Tuning a helical minibinder against HycI

The starting design is a 71-residue helical minibinder that rests mainly its third and fourth helices against its target, the hydrogenase maturation peptidase HycI from an unclassified Candidatus Bathyarchaeota.

Target: MMDSSLELHDQLYAWLKGCQRLVVIGIGNPLRGDDAIGLKVIQKLSRKIPENVRLLECGVIPENYFSKIEEFKPTHVLMIDAAHLNGEAGASRLISIEEIAGTALSTHTLPLSFLAEIIKQNIGADVKLLGIQPESVEFKEGLSPKLQEASRKIADLVMKVIKESFQDTASNEIRAKRFSC

Starting binder: MSDEEEIREIAENFDRDDEASFEELAAFAVRVFREKGAKEMLRLLAVASEAMEADDFEELLRRLAEALRRR

Binder residues M41, L42, L61, L64 and A65 gather around target F114. Nearby, the binder's F33 and A38 meet target N122, and its L68 and R69 lie against target E117.

Every structure and binding outcome here is a computer prediction, with nothing measured. Each round mutates the parent, meaning the best binder so far.

Q: F33, on helix 2, lies against target I118, Q121 and N122. Would F33H make the binder better?

A: Probably, yes, and it becomes the parent. Histidine hydrogen-bonds to target N122, while binder L42 picks up target I118. This polar edge seems to suit a ring that can hydrogen-bond.

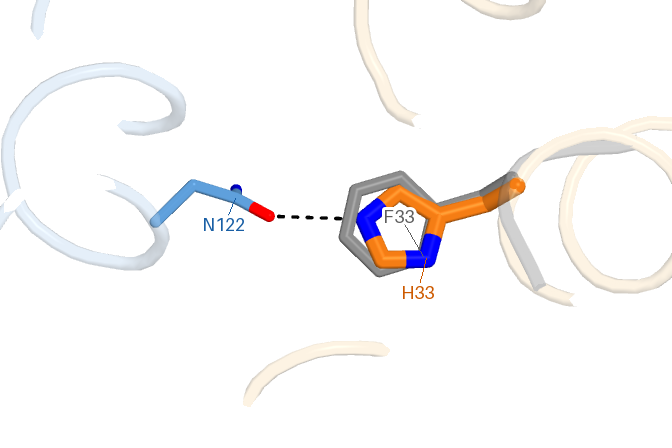
F33H beside target N122, with the old binder overlaid on the new pose (in close-ups, old side chains are gray, new ones orange and target residues blue). Throughout, dashed lines are the polar contacts of just the one model drawn; a bond that most other predictions lack is treated as absent in the text.

Q: L61, on helix 4, touches target P111 and F114. Weaker or stronger: the binder with L61E?

A: Much weaker, by prediction, so the parent stays. The variant has no reliable placement on the target. Burying a charge against two nonpolar rings is probably too costly.

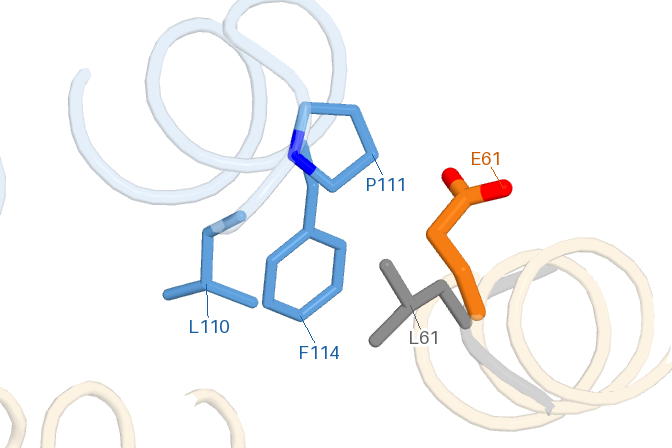
L61E overlaid on the parent's pose, with target L110, P111 and F114.

Q: K39, on helix 3, only grazes target N64, F66 and S67. Does K39A raise, lower or preserve binding?

A: It raises predicted binding greatly and is kept. Alanine settles against target F66, suggesting that a methyl group fits where a long, charged side chain gets in the way.

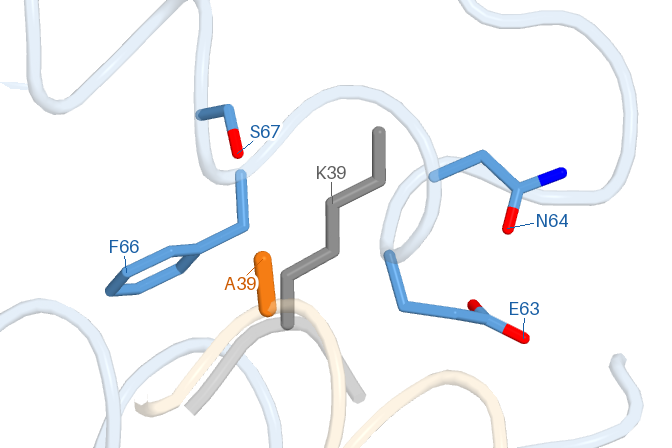
K39A with target E63, N64, F66 and S67.

Q: L45 and A65 touch target F114, and F57 touches target L110. Would L45M/F57L/A65V improve the binder?

A: Probably, yes, and all three carry forward. V65 contacts target F114 and E117, with a backbone hydrogen bond to Q121. M45 and A46 meet target L110, which binder L42 leaves, and L57 just brushes target T109 and P111. The nonpolar surfaces may fit better, though no single mutation can take the credit.

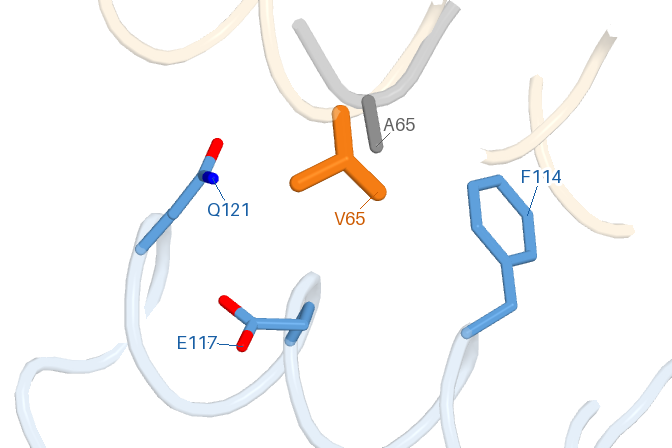
A65V with target F114, E117 and Q121.

Q: A39 now skims target F66 and S67, L42 contacts target E63, F66, F114 and I118, and L61 meets target P111 and F114. Weaker or stronger with A39G/L42E/L61F?

A: Far weaker in the prediction, with no convincing bound arrangement, so the parent stands. A glutamate in the oily center, near target E63, is a likely culprit, but the other two mutations may contribute.

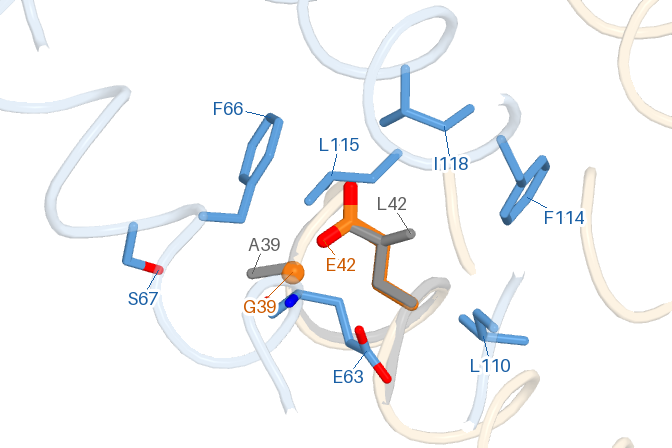
L42E and A39G overlaid on the parent's pose, with target E63, F66, S67, L110, F114, L115 and I118.

Q: Besides A39's light touch on target F66 and S67, M41 contacts target I118 and R69 forms a salt bridge with target E117. Does A39G/M41R/R69Y raise, lower or preserve binding?

A: It sharply lowers predicted binding and is dropped. Where this variant would sit is uncertain. It puts charge at a nonpolar contact, removes an ion pair and adds a helix-loosening glycine, any of which could hurt.

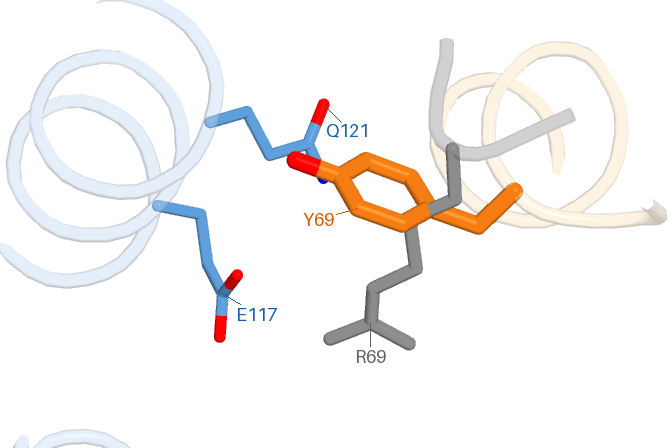
R69Y overlaid on the parent's pose, with target E117 and Q121.

Q: A26 has no lasting target contact, A38 touches target F66 and N122, and S49 grazes target T109 and L110. Would A26I/A38P/S49A help?

A: Probably, yes, and this is the new parent. I26 stays off the target, P38 keeps both partners, and A49 rests on target T109. Binder A39 and M41 gain contacts with target F66 and F114, respectively. Together, the mutations may seat helix 3 more snugly.

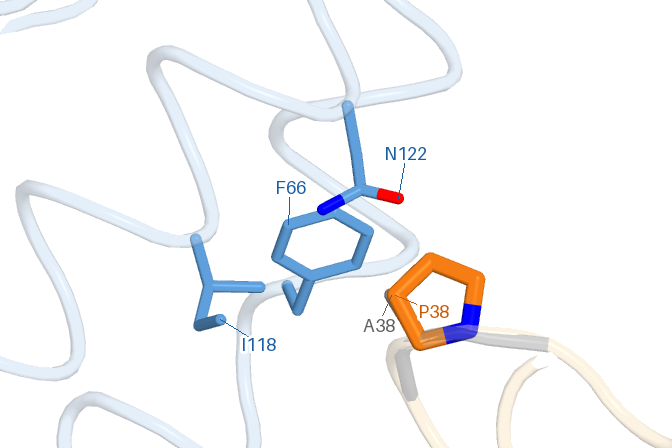
A38P with target F66, I118 and N122.

Q: I7, R43 and E58 make no consistent contact with the target. Weaker or stronger with I7V/R43G/E58H?

A: Neither, by prediction, and the parent stays. H58 reaches target P111 and binder A39 loses target F66, while V7 and G43 remain uninvolved. These positions seem peripheral.

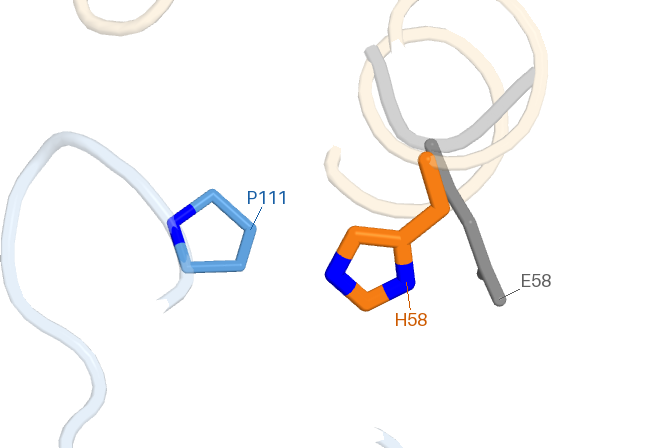
E58H with target P111.

Q: E9, V47 and E50 also lack regular target contacts. Does E9A/V47I/E50Q raise, lower or preserve binding?

A: It roughly preserves predicted binding and is not kept. Of the three, only Q50 approaches the target, brushing T109. Binder M45 loses target F114 at no evident cost.

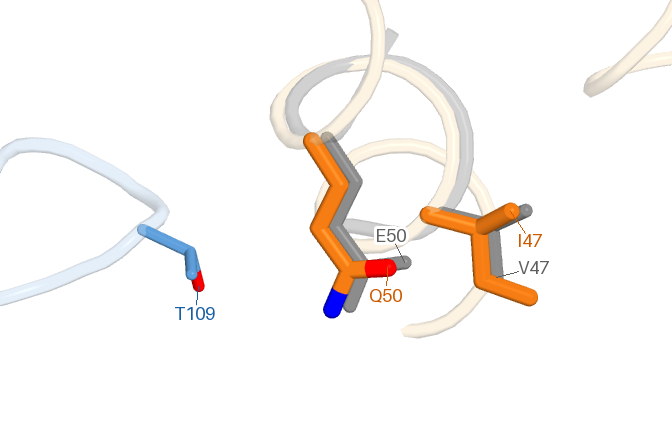
E50Q and V47I with target T109.

Q: A46 touches target L110, L57 skims target T109, and V65 meets target F114, E117 and Q121. Would A46E/L57A/V65P make a better binder?

A: Probably not; it looks far worse and is discarded. E46 keeps target L110 but sits near the like-charged target E63, and A57 falls out of reach. P65 retains valine's contacts, and binder L61 and R69 add target L110 and Q121, respectively. Charge repulsion, or proline straining helix 4, may outweigh those additions.

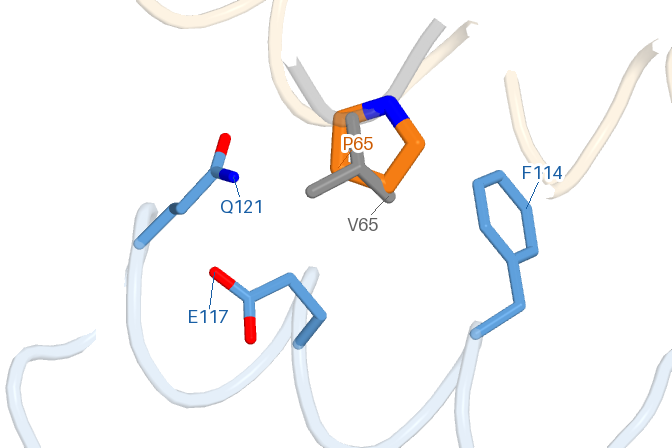
V65P with target F114, E117 and Q121.

Q: V65 lies against target F114 and E117, its backbone bonded to target Q121. Weaker or stronger with V65H alone?

A: Weaker, as modelled, so valine stays. Histidine hydrogen-bonds to target E117 but gives up F114 and Q121. The R69 salt bridge and M45's contact with target F114 also vanish. The new bond apparently cannot repay what it displaces.

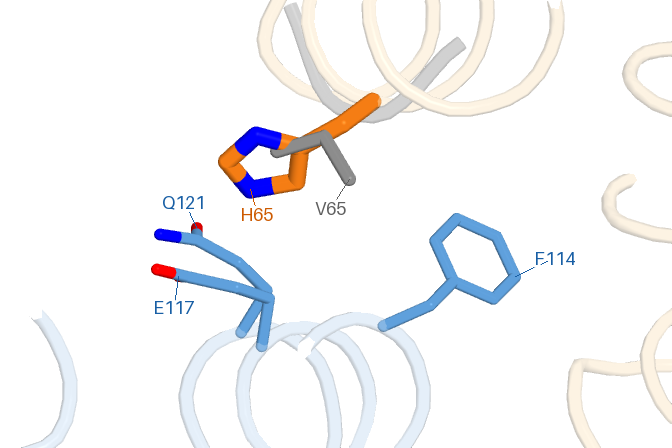
V65H with target F114, E117 and Q121.

Q: P38 sits against target F66 and N122. Does P38V raise, lower or preserve binding?

A: It lowers predicted binding, so proline stays. Valine keeps both partners, but binder A39 loses target F66, and M41 loses target F114 and I118. Proline's rigidity early in helix 3 may help position those neighbors.

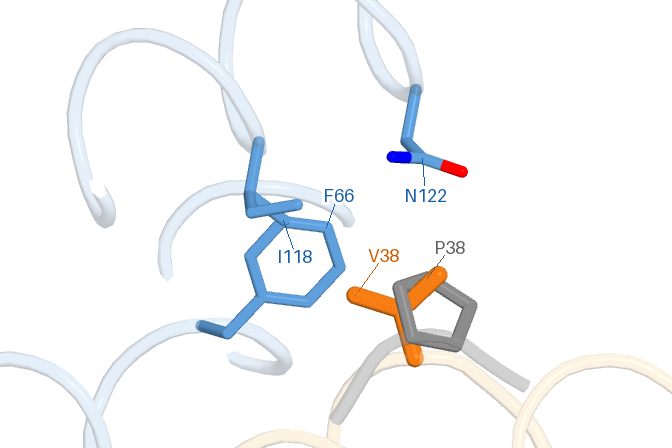
P38V with target F66, I118 and N122.

Q: E58, on helix 4, has no stable target partner. Would E58H by itself improve the binder?

A: Probably not; it looks unchanged and is left out. Histidine again reaches target P111 while binder A39 loses target F66. An extra contact need not bring a net gain.

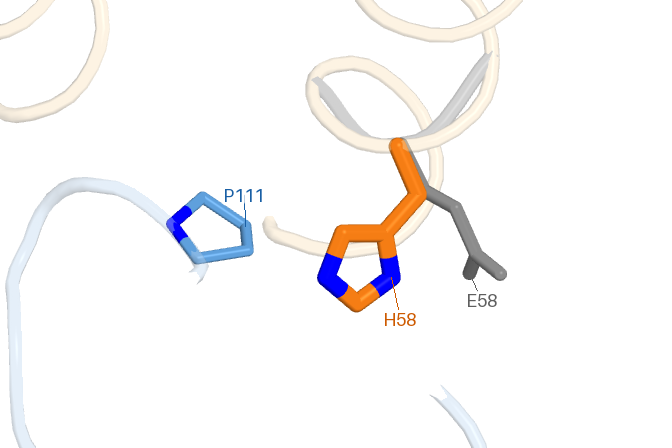
E58H with target P111.

Q: A39 touches target F66, M45 touches target L110 and F114, and V65 meets target F114, E117 and Q121. Weaker or stronger with A39T/M45F/V65A?

A: Much weaker, by prediction, and the parent stands. T39 merely skims target F66 and S67, F45 hardly reaches target L110, and A65 keeps only the backbone bond to target Q121. Binder A49 also loses target T109. The likely cause is looser packing across the whole face.

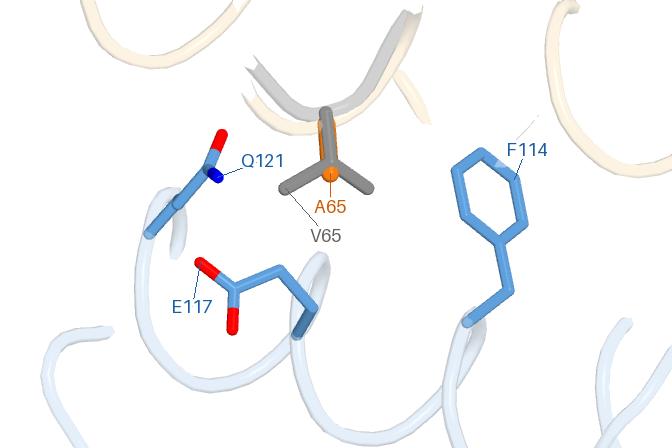
V65A with target F114, E117 and Q121.

Q: E12, A54 and E58 have no sustained target contacts. Does E12R/A54E/E58H raise, lower or preserve binding?

A: Predicted binding is about preserved, and the parent stays. H58 finds target P111, and binder M45 loses target F114. R12 and E54 remain off the interface, which probably explains why their charges matter little.

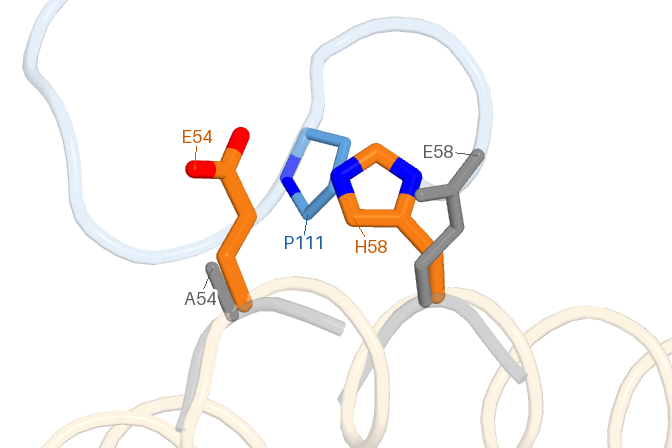
E58H and A54E with target P111.

Q: P38 contacts target F66 and N122, A39 contacts target F66, and R69 pairs with target E117. Would P38K/A39V/R69Q make the binder better?

A: Probably not; it looks far worse, has no dependable bound position and is dropped. Crowding near target F66 and losing the salt bridge are both plausible causes.

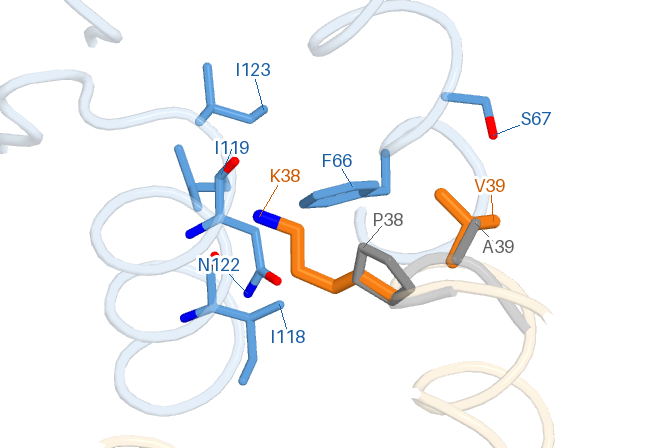
P38K and A39V overlaid on the parent's pose, with target F66, S67, I118, I119, N122 and I123.

Q: D55, on helix 4, makes no lasting target contact. Weaker or stronger with D55A?

A: Neither, in the prediction, so the parent stays. Alanine is no more engaged, suggesting that this charge is dispensable.

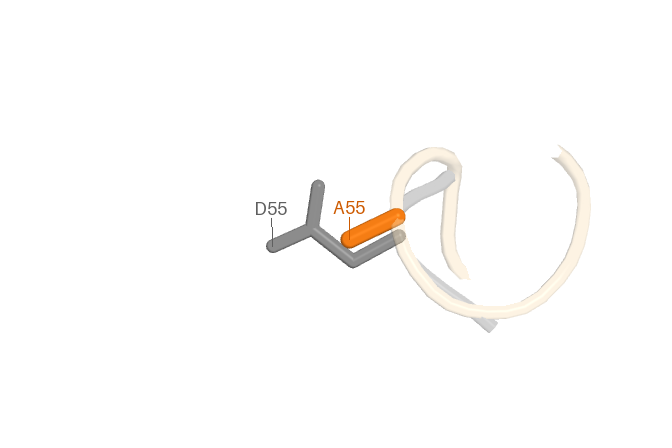
D55A, with no target residue near enough to draw.

Q: R43, on helix 3, has no regular target partner. Does R43G alone raise, lower or preserve binding?

A: It about preserves predicted binding and is not adopted. Glycine gains no contact, and any loosening of the helix seems too small to show.

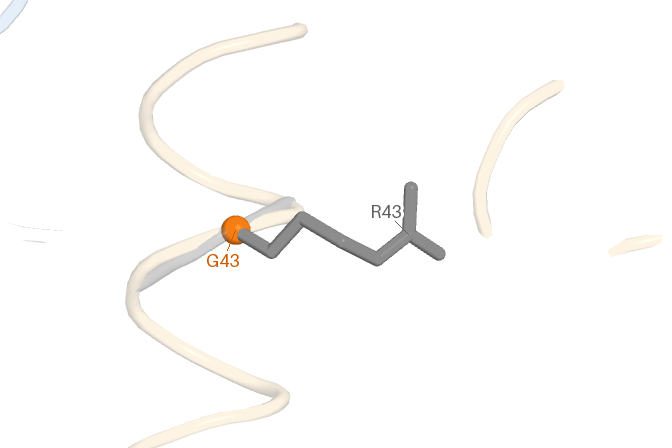
R43G, with no target residue near enough to draw.

The best design carries A26I/F33H/A38P/K39A/L45M/S49A/F57L/A65V. It is predicted to bind far better than the start, with a confidently modelled interface.

Final binder: MSDEEEIREIAENFDRDDEASFEELIAFAVRVHREKGPAEMLRLMAVAAEAMEADDLEELLRRLVEALRRR

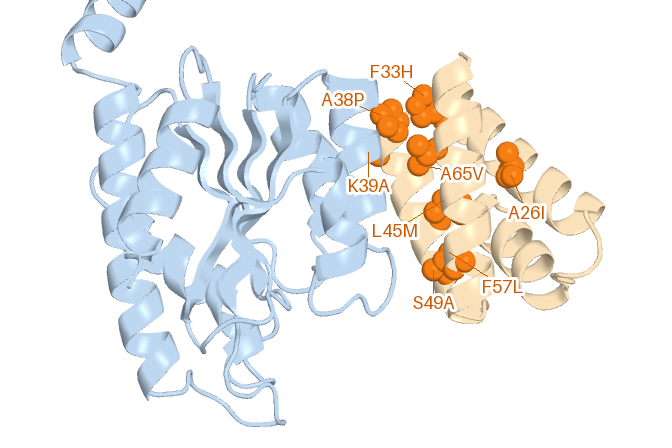
The final complex, with the target pale blue, the binder pale orange and side chains that differ from the start as orange spheres.

The predictions favor a nonpolar center around target F114, supplied by binder M41, L42, M45, L61, L64 and V65. Toward target F66, they favor rigid proline at binder position 38 and small alanine at 39. Alanines at 46 and 49 fit against the target's T109 and L110 loop. Polar groups sit best at the rim, where binder H33 hydrogen-bonds to target N122 and binder R69 pairs with target E117.

They argue against glutamate at binder position 61, lysine at 39, valine at 38 and histidine at 65. Charges at 41, 42 or 46, replacements for R69 and proline at 65 also look risky, though these appear only in combination with other mutations. Changes at peripheral positions such as 43, 55 and 58 make little predicted difference.